Tuning a nanobody against the toxin RelE

The target is the addiction module toxin RelE, from the Bacteroidota/Chlorobiota group.

Target sequence: MAKRVIWSHQAHINRKEILQYWNERNKSNQYSRKLNELIKNAVIQISIFPKIGIPTDFEDVRCKTLKDYRIFYKEESDTISILSIWDCRKNPDEIKKIL

Starting nanobody (both chains are numbered sequentially): QVQLQESGGGLVQAGGSLRLSCAASGTTSSINFMGWYRQAPGKERELVAGIFRNGSILYADSVKGRFTISRDNAKNTVYLQMNSLKPEDTAVYYCAVIRVRFFGDSGYYYYWGQGTQVTVSS

Predicted complex (target, then binder):
């Protein structure tokens, strides 16, 4: 059974910033539209298969890779909380600040 | 709102075939995933197969090679061709739709059909 998905405010901000970055870099929304579709599909997969991501050092937090990004999420009894979308090219020490 | 109508269930002998269909109506512009779940008596509802808007497909391991999911986008209809049916496939089959819209905190909406019985006799 797919679990209910809840997006944190941080994760919404992360998604919007990622899409805006590509719109500005490419002067087009073609790639950002494709990337947004991949994000939607990855989160659907997480809702169907909550254990698909790799465990992290944070309790009950898992990580699923999508392109150059990592989607961090937490599984609870009837929900999946999308915590952040992290750009893998950034300093990994900064991830602790948003988890 | 999304309304789902399943059809194609029934009784079949082991080794036989059935074809399920599910038509979606209503607010279909944001459908990101259409698929089939099943529930046998005393068991939890489980994914059987699904198809994403971009054409990617998921199958449960138990049905790979025997079941094929397909979609007619013009009709907002998904089909499940079930071949080489086994008694273990006996269940109520539910059409499922997931809509994704980004608004506020949650943009994932699940819709279920009424279900159609599939019975595979030995």
């Amino acid at each position: 059974m797919a679990k209910r998905v809840i997006w944190s405010h941080q994760a919404h901000i992360n998604r919007k910033e990622i899409l805006q970055y590509w719109n500005e870099r490419n002067k087009s929304n073609q790639y950002s539209r494709k990337l947004n579709e991949l994000i939607k599909n990855a989160v659907i997969q997480i809702s169907i298969f909550p254990k698909i991501g790799i465990p992290t050092d944070f309790e009950d937090v898992r990580c699923k890779t999508l392109k150059d990004y990592r989607i961090f999420y937490k599984e609870e009894s009837d929900t999946i909380s999308i915590l952040s979308i992290w750009d893998c090219r950034k300093n990994p020490d900064e991830i602790k600040k948003i988890l | 709102q999304v309304q789902l109508q399943e059809s194609g269930g029934g009784l079949v002998q082991a080794g036989g075939s059935l074809r399920l269909s599910c038509a979606a109506s209503g607010t279909t512009s944001s459908i990101n995933f259409m698929g089939w779940y099943r529930q046998a008596p005393g068991k939890e509802r489980e994914l059987v197969a699904g198809i994403f808007r971009n054409g990617s497909i998921l199958y449960a391991d138990s049905v790979k090679g025997r079941f094929t999911i397909s979609r007619d986008n013009a009709k907002n209809t998904v089909y499940l061709q079930m071949n080489s049916l086994k008694p273990e496939d006996t269940a109520v089959y539910y059409c499922a739709v997931i809509r994704v819209r980004f608004f506020g905190d949650s943009g994932y909406y699940y819709y279920w059909g009424q279900g159609t019985q599939v019975t595979v006799s030995s």

All structures and binding outcomes here are computed predictions, with no measurements behind them.

Q: What do F52L in CDR2 and Y108K in CDR3 do to the starting nanobody?

A: The variant ranks worse, so the start remains the working design. Leu52 meets the same target residues as Phe52: Asn41, Ile44 and Gln45. Tyr108 lies against the target's hydrophobic Val5, Val43 and Ile44, whereas lysine keeps only Val5 and hydrogen bonds to Ser47. That bond, and a new one from binder Asn54 to target Asn41, may be poor compensation for the lost nonpolar contact.

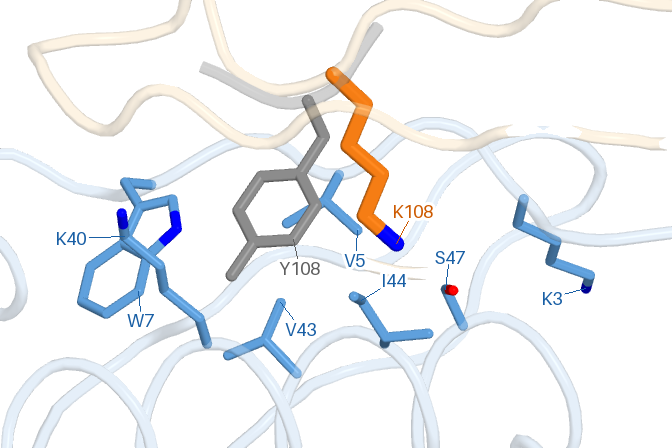
Y108K near target Val5, Val43, Ile44 and Ser47, with the old side chain gray, the new one orange and target residues blue. Dashes in these pictures mark polar contacts in a single prediction; the text counts only contacts that most of the models share.

Q: What if F52L is paired with S106M in CDR3?

A: The modelled interface deteriorates sharply. The binder can no longer be placed reliably, so there are no new contacts to read. The substitutions remove a ring that rests on target Asn41, Ile44 and Gln45, and a serine that hydrogen bonds to the backbone of target Val5. Either loss could matter.

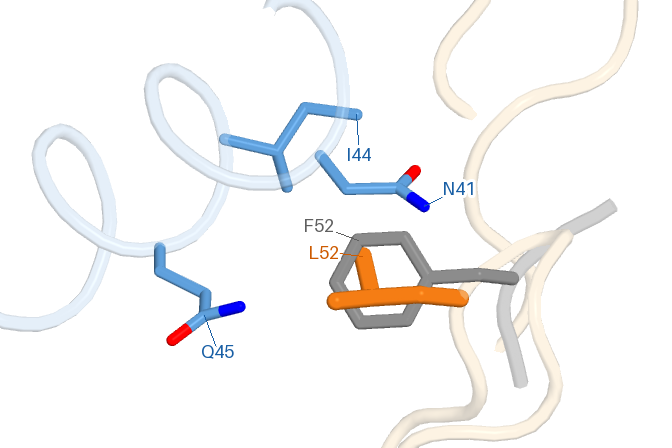
F52L beside target Asn41, Ile44 and Gln45.

Q: How do D105L and Y110F, both in CDR3, fare?

A: The predicted effect is about neutral, and neither is kept. Position 105 makes no stable contact as aspartate or leucine. Phe110 still sits against target Ala2 but lacks tyrosine's hydroxyl, and the hydrogen bond to the backbone of target Lys3 disappears. Binder Tyr108 gains packing and a hydrogen bond with target Ser47, which may offset this.

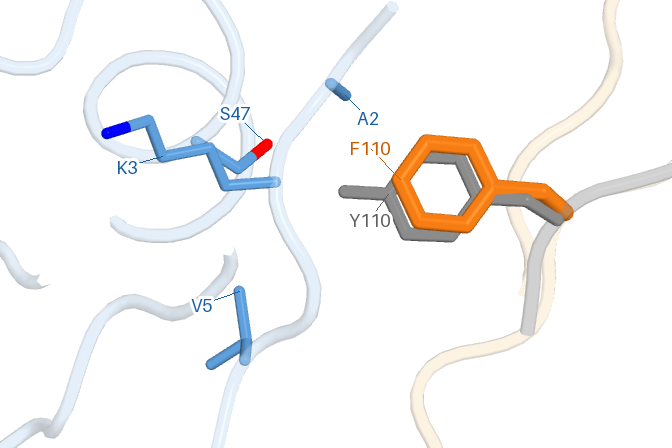
Y110F near target Ala2, Lys3, Val5 and Ser47.

Q: What comes of the conservative CDR3 substitutions I98L and V100I?

A: This variant ranks worse. Both positions keep their target partners, Ile44 for residue 98 and Lys40 and Ile44 for residue 100. Further along the loop, however, Phe102 loses target Trp7, Arg15 and Lys40, while Phe103 picks up only Arg15. Small shape changes here seem able to dislodge the loop's tip.

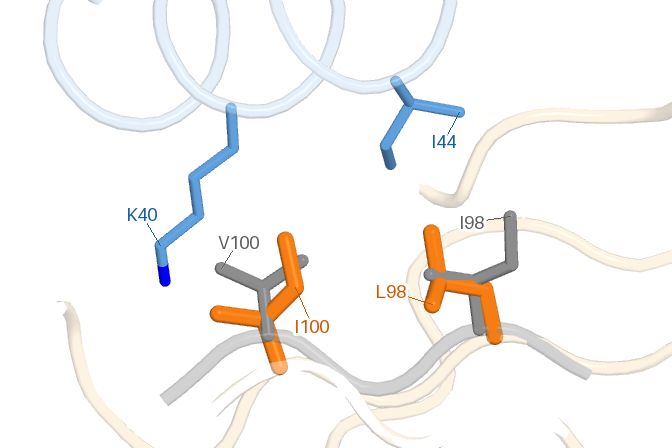
I98L and V100I against target Lys40 and Ile44.

Q: How does CDR3 respond to F102Y with Y108K?

A: The predicted effect is negative. Phe102 nestles among target Trp7, Arg15 and Lys40, but tyrosine finds no lasting contact, and binder Phe103 steps in against Trp7, Arg15 and Asn36. Lys108 only grazes target Val5 and Val43, which Tyr108 covers along with Ile44. Both sites plausibly prefer a less polar occupant.

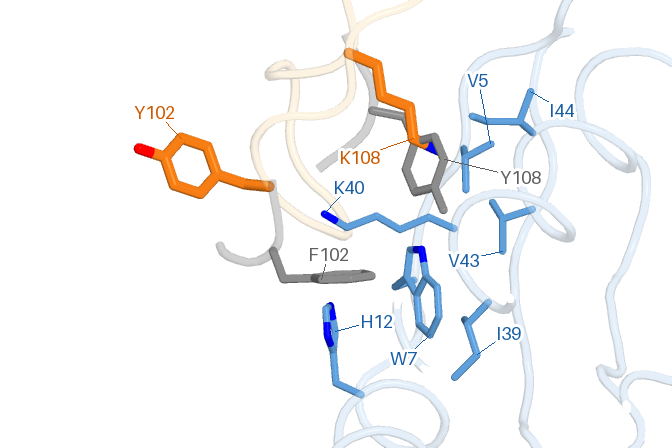
F102Y and Y108K near target Val5, Trp7, Lys40, Val43 and Ile44.

Q: What about L58H in CDR2 with F102W?

A: The modelled interface deteriorates. His58 retains target Phe49, and Trp102 retains target Trp7, Arg15 and Lys40, so the local contacts offer little explanation. The visible loss is elsewhere: the binder's framework Arg45 gives up its packing and backbone hydrogen bond with target Met1.

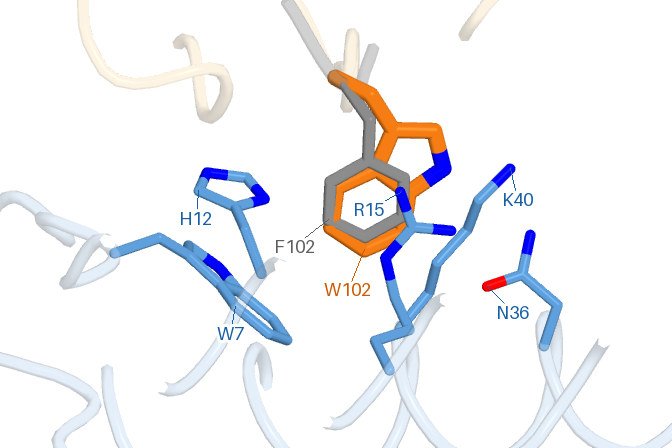
F102W among target Trp7, His12, Arg15, Asn36 and Lys40.

Q: What happens with F102V and G104L at the tip of CDR3?

A: The pair ranks worse. Valine reaches target Lys40 but loses Trp7 and Arg15, probably because it is too short to stand in for the ring. Gly104 brushes target His12, and leucine there adds no steady contact while likely restricting the loop's flexibility.

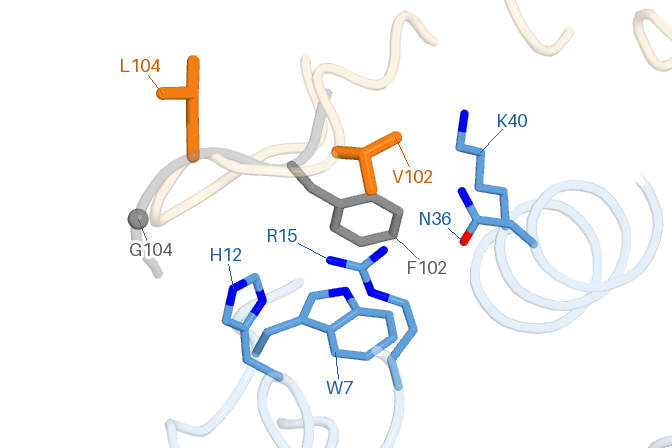
F102V and G104L near target Trp7, His12, Arg15 and Lys40.

Q: What is the effect of F33I in CDR1 with V100T in CDR3?

A: The predicted effect is strongly negative, leaving no trustworthy model of the complex. In the working design, Phe33 covers target Ile44 and Ile48, and Val100 touches Lys40 and Ile44. Shrinking one and making the other polar may undermine the hydrophobic contact around Ile44 from two sides.

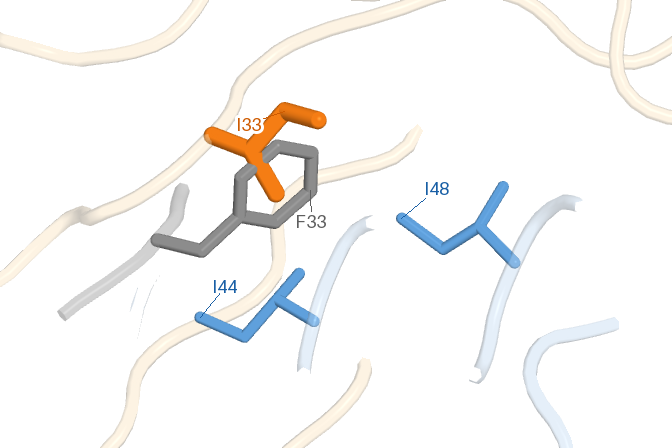
F33I beside target Ile44 and Ile48.

Q: How does the combination of L58F, I98L and F102S perform?

A: It ranks far worse, and the binder's position becomes uncertain. The original residues contact target Phe49, Ile44 and the Trp7, Arg15 and Lys40 cluster, respectively. Replacing a ring with small, polar serine is the most drastic change, though its share cannot be separated from the others.

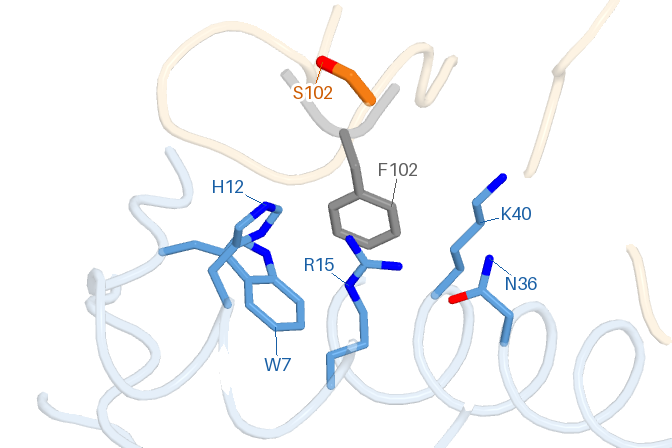
F102S near target Trp7, Arg15 and Lys40.

Q: What do F103E and D105M in CDR3 bring?

A: The modelled interface improves, and this becomes the working design. Neither position holds a steady target contact before or after, so contacts do not explain the gain. Removing an exposed ring and relocating a negative charge might influence how the loop settles.

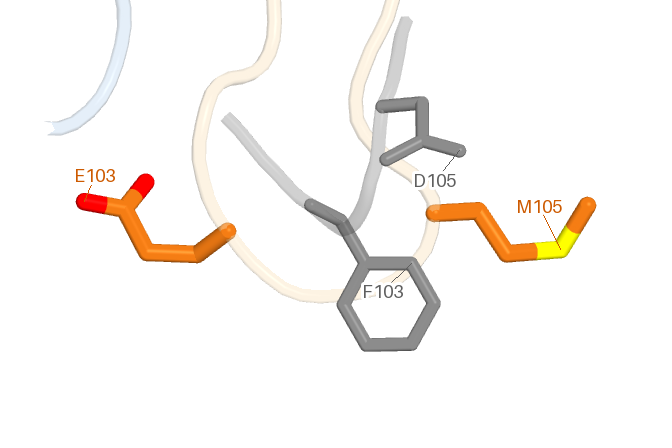
F103E and D105M, with the old binder laid onto the new pose and no target residue close enough to draw.

Q: What follows from R53I in CDR2 and Y108W?

A: The variant ranks worse. Arg53 forms a salt bridge with target Glu37, though it also sits near the like-charged Lys40. Isoleucine removes both interactions and hardly reaches Glu37. Tyr108 now contacts target Val5, Trp7, Val43 and Ile44, and the bulkier tryptophan loses Ile44. Binder Asn54 gains a hydrogen bond to target Asn41, but Arg45 loses its bond to target Met1. The lost salt bridge and altered fit are both plausible costs.

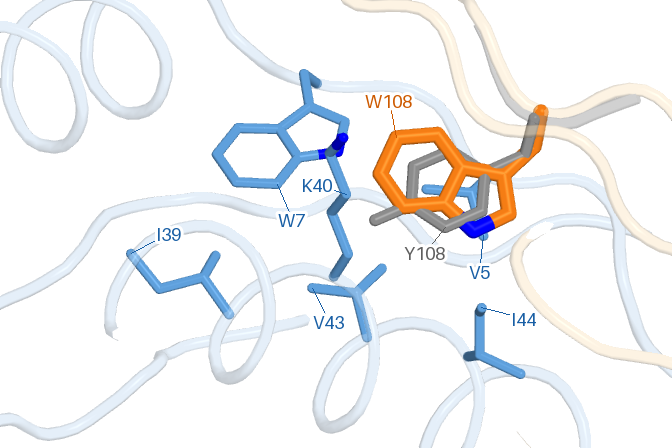
Y108W near target Val5, Trp7, Val43 and Ile44.

Q: Where do N54F in CDR2, F102H and Y108R lead?

A: The modelled interface deteriorates severely, with no dependable binding arrangement. Asn54 only skims target Leu38 and Asn41, but Phe102 lies against target Trp7, His12, Arg15 and Lys40, and Tyr108 covers the Val5 patch. More polar side chains at these two packing sites are a likely problem.

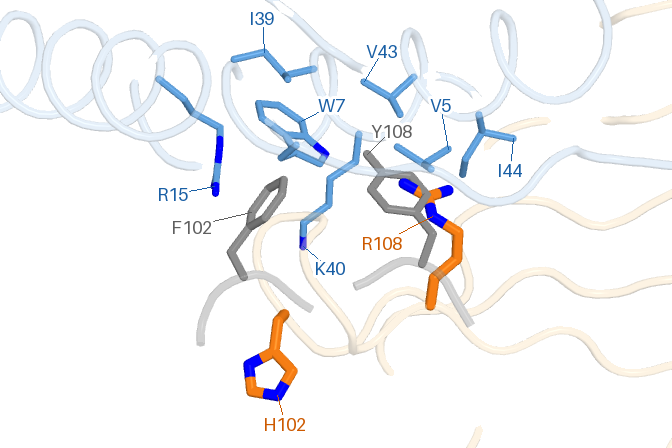
F102H and Y108R near target Val5, Trp7, Arg15, Lys40, Val43 and Ile44.

Q: What do the adjacent CDR3 substitutions G107L and Y108L do?

A: The variant ranks better, and both are carried forward. Gly107 has no stable partner, whereas Leu107 rests on target Val5. Leu108 keeps target Val5, Val43 and Ile44, giving up Trp7. Two aliphatic side chains appear to suit this nonpolar patch. The gain comes despite losing binder Arg45's hydrogen bond and Trp112's packing with target Met1, along with Tyr110's bond to target Lys3.

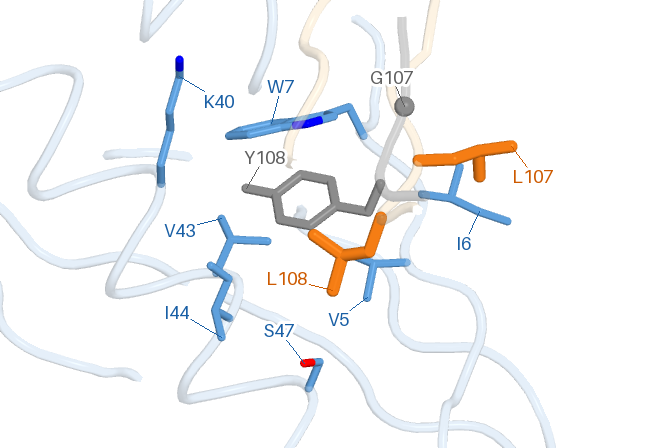
G107L and Y108L near target Val5, Trp7, Val43 and Ile44.

Q: What if L108Y restores the tyrosine, alongside N54Y?

A: The predicted effect is strongly negative. Tyr54 presses on target Glu37, where asparagine only lightly meets Glu37, Leu38 and Asn41. Tyr108 regains target Trp7, and the contacts just lost with target Met1 and Lys3 return. These additions do not explain the drop, and they show that more contacts need not mean a better rank.

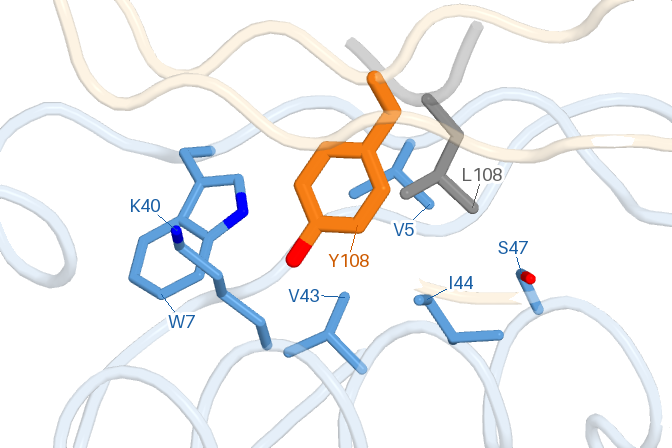
L108Y near target Val5, Trp7, Val43 and Ile44.

Q: And L108Y together with S106G?

A: This ranks far worse than the working design. Tyr108 meets the same target residues as leucine, and position 106 stays at the margin near target Val5. Binder Arg45 re-engages target Met1, and Gly104 gains a backbone hydrogen bond to target His12, so again the contacts give no clear cause. The shared substitution suggests that tyrosine fits poorly beside Leu107, although it is never tested alone.

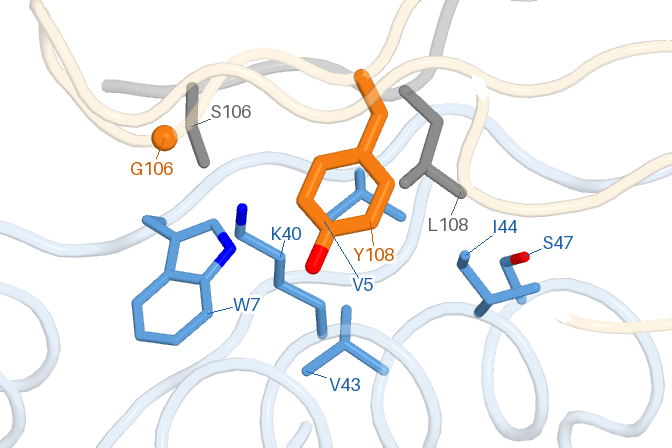
S106G and L108Y near target Val5, Trp7, Val43 and Ile44.

Q: How do S30L and N32D in CDR1 fare with S106E?

A: The predicted effect is positive, and all three join the working design. Asn32 only brushes the target's helix, while Asp32 packs against its Lys40 and forms a salt bridge. Glu106 does the same with target Arg4, where serine merely skims Val5 and Ile6. Residue 30 has no steady contact either way. Binder Asn54 adds a backbone hydrogen bond with target Glu37, while Leu47 loses target Phe49 and Tyr110 loses a bond to target Ser47. The two charge pairs are the likeliest source of the gain.

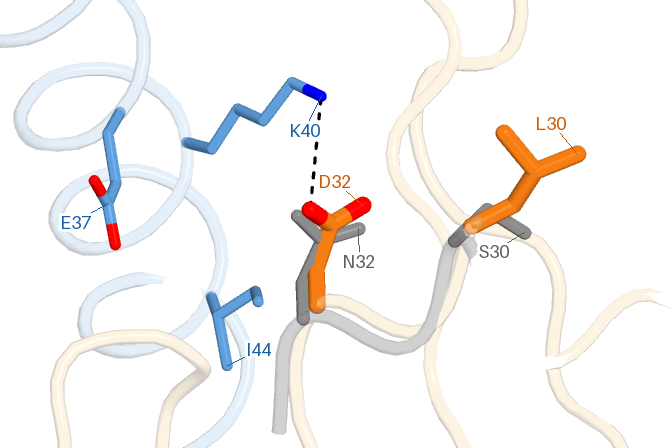
S30L and N32D, shown with target Glu37, Lys40 and Ile44.

Q: What results from N54Y, L58F and Y110H?

A: The variant ranks worse and is not adopted. Tyr54 trades the backbone hydrogen bond with target Glu37 for packing. Phe58 keeps target Phe49 but loses Ile48, and His110 still touches target Ala2. Binder Asp32 loses its packing on target Lys40 and comes near the like-charged Glu37, which may outweigh a regained salt bridge from binder Arg53 to Glu37 and a new contact from Phe102 to target Asn36.

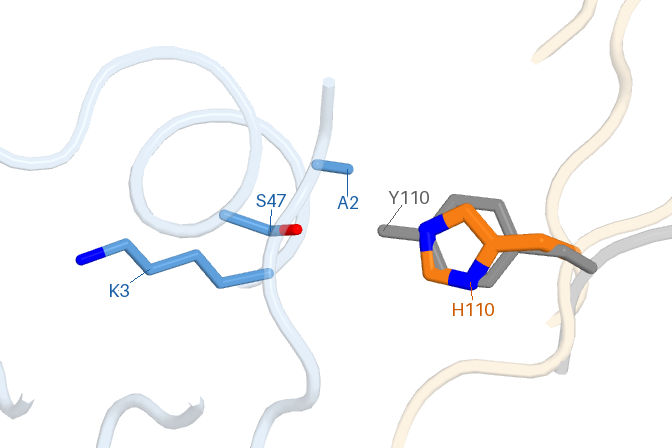
Y110H near target Ala2, Lys3 and Ser47.

The best design overall carries S30L, N32D, F103E, D105M, S106E, G107L and Y108L. It ranks far better than the start, and its interface is predicted with confidence.

Final sequence: QVQLQESGGGLVQAGGSLRLSCAASGTTSLIDFMGWYRQAPGKERELVAGIFRNGSILYADSVKGRFTISRDNAKNTVYLQMNSLKPEDTAVYYCAVIRVRFEGMELLYYYWGQGTQVTVSS

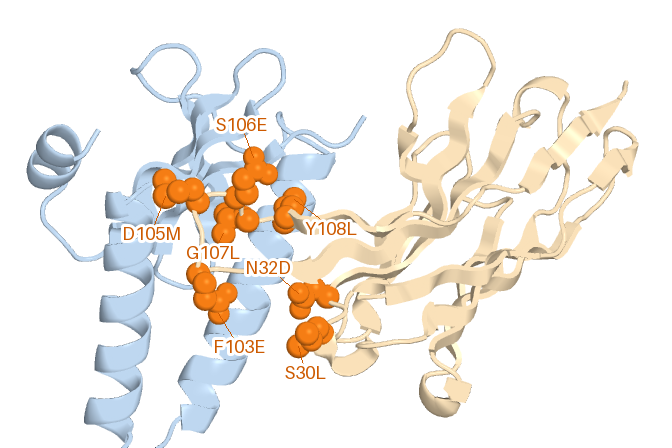
The final complex, with the target pale blue, the binder pale orange and side chains that differ from the start as orange spheres.

The predictions favor a binder that covers the target's helix around Ile44 and Ile48 with hydrophobic side chains: aromatic Phe33 and Phe52, and aliphatic Leu47, Leu58, Ile98 and Val100. They also favor phenylalanine at binder position 102, against target Trp7, Arg15, Ile39 and Lys40. Every variant replacing it ranks worse, though each includes other substitutions.

Along the target's first strand, the preferred binder has leucines at 107 and 108. In the final model both touch target Val5, Leu107 also reaches Trp7 and Val43, and the backbones of Leu107 and Met105 hydrogen bond to those of target Val5 and Trp7, respectively. Acidic side chains at binder positions 32 and 106 complement target Lys40 and Arg4.

The predictions disfavor variants with a positive charge at binder position 108, tyrosine there beside Leu107, an aromatic ring at 54, or smaller or more polar residues in the hydrophobic core. Contacts with target Met1 and Lys3 appear less important than that core and the charge pairs around it.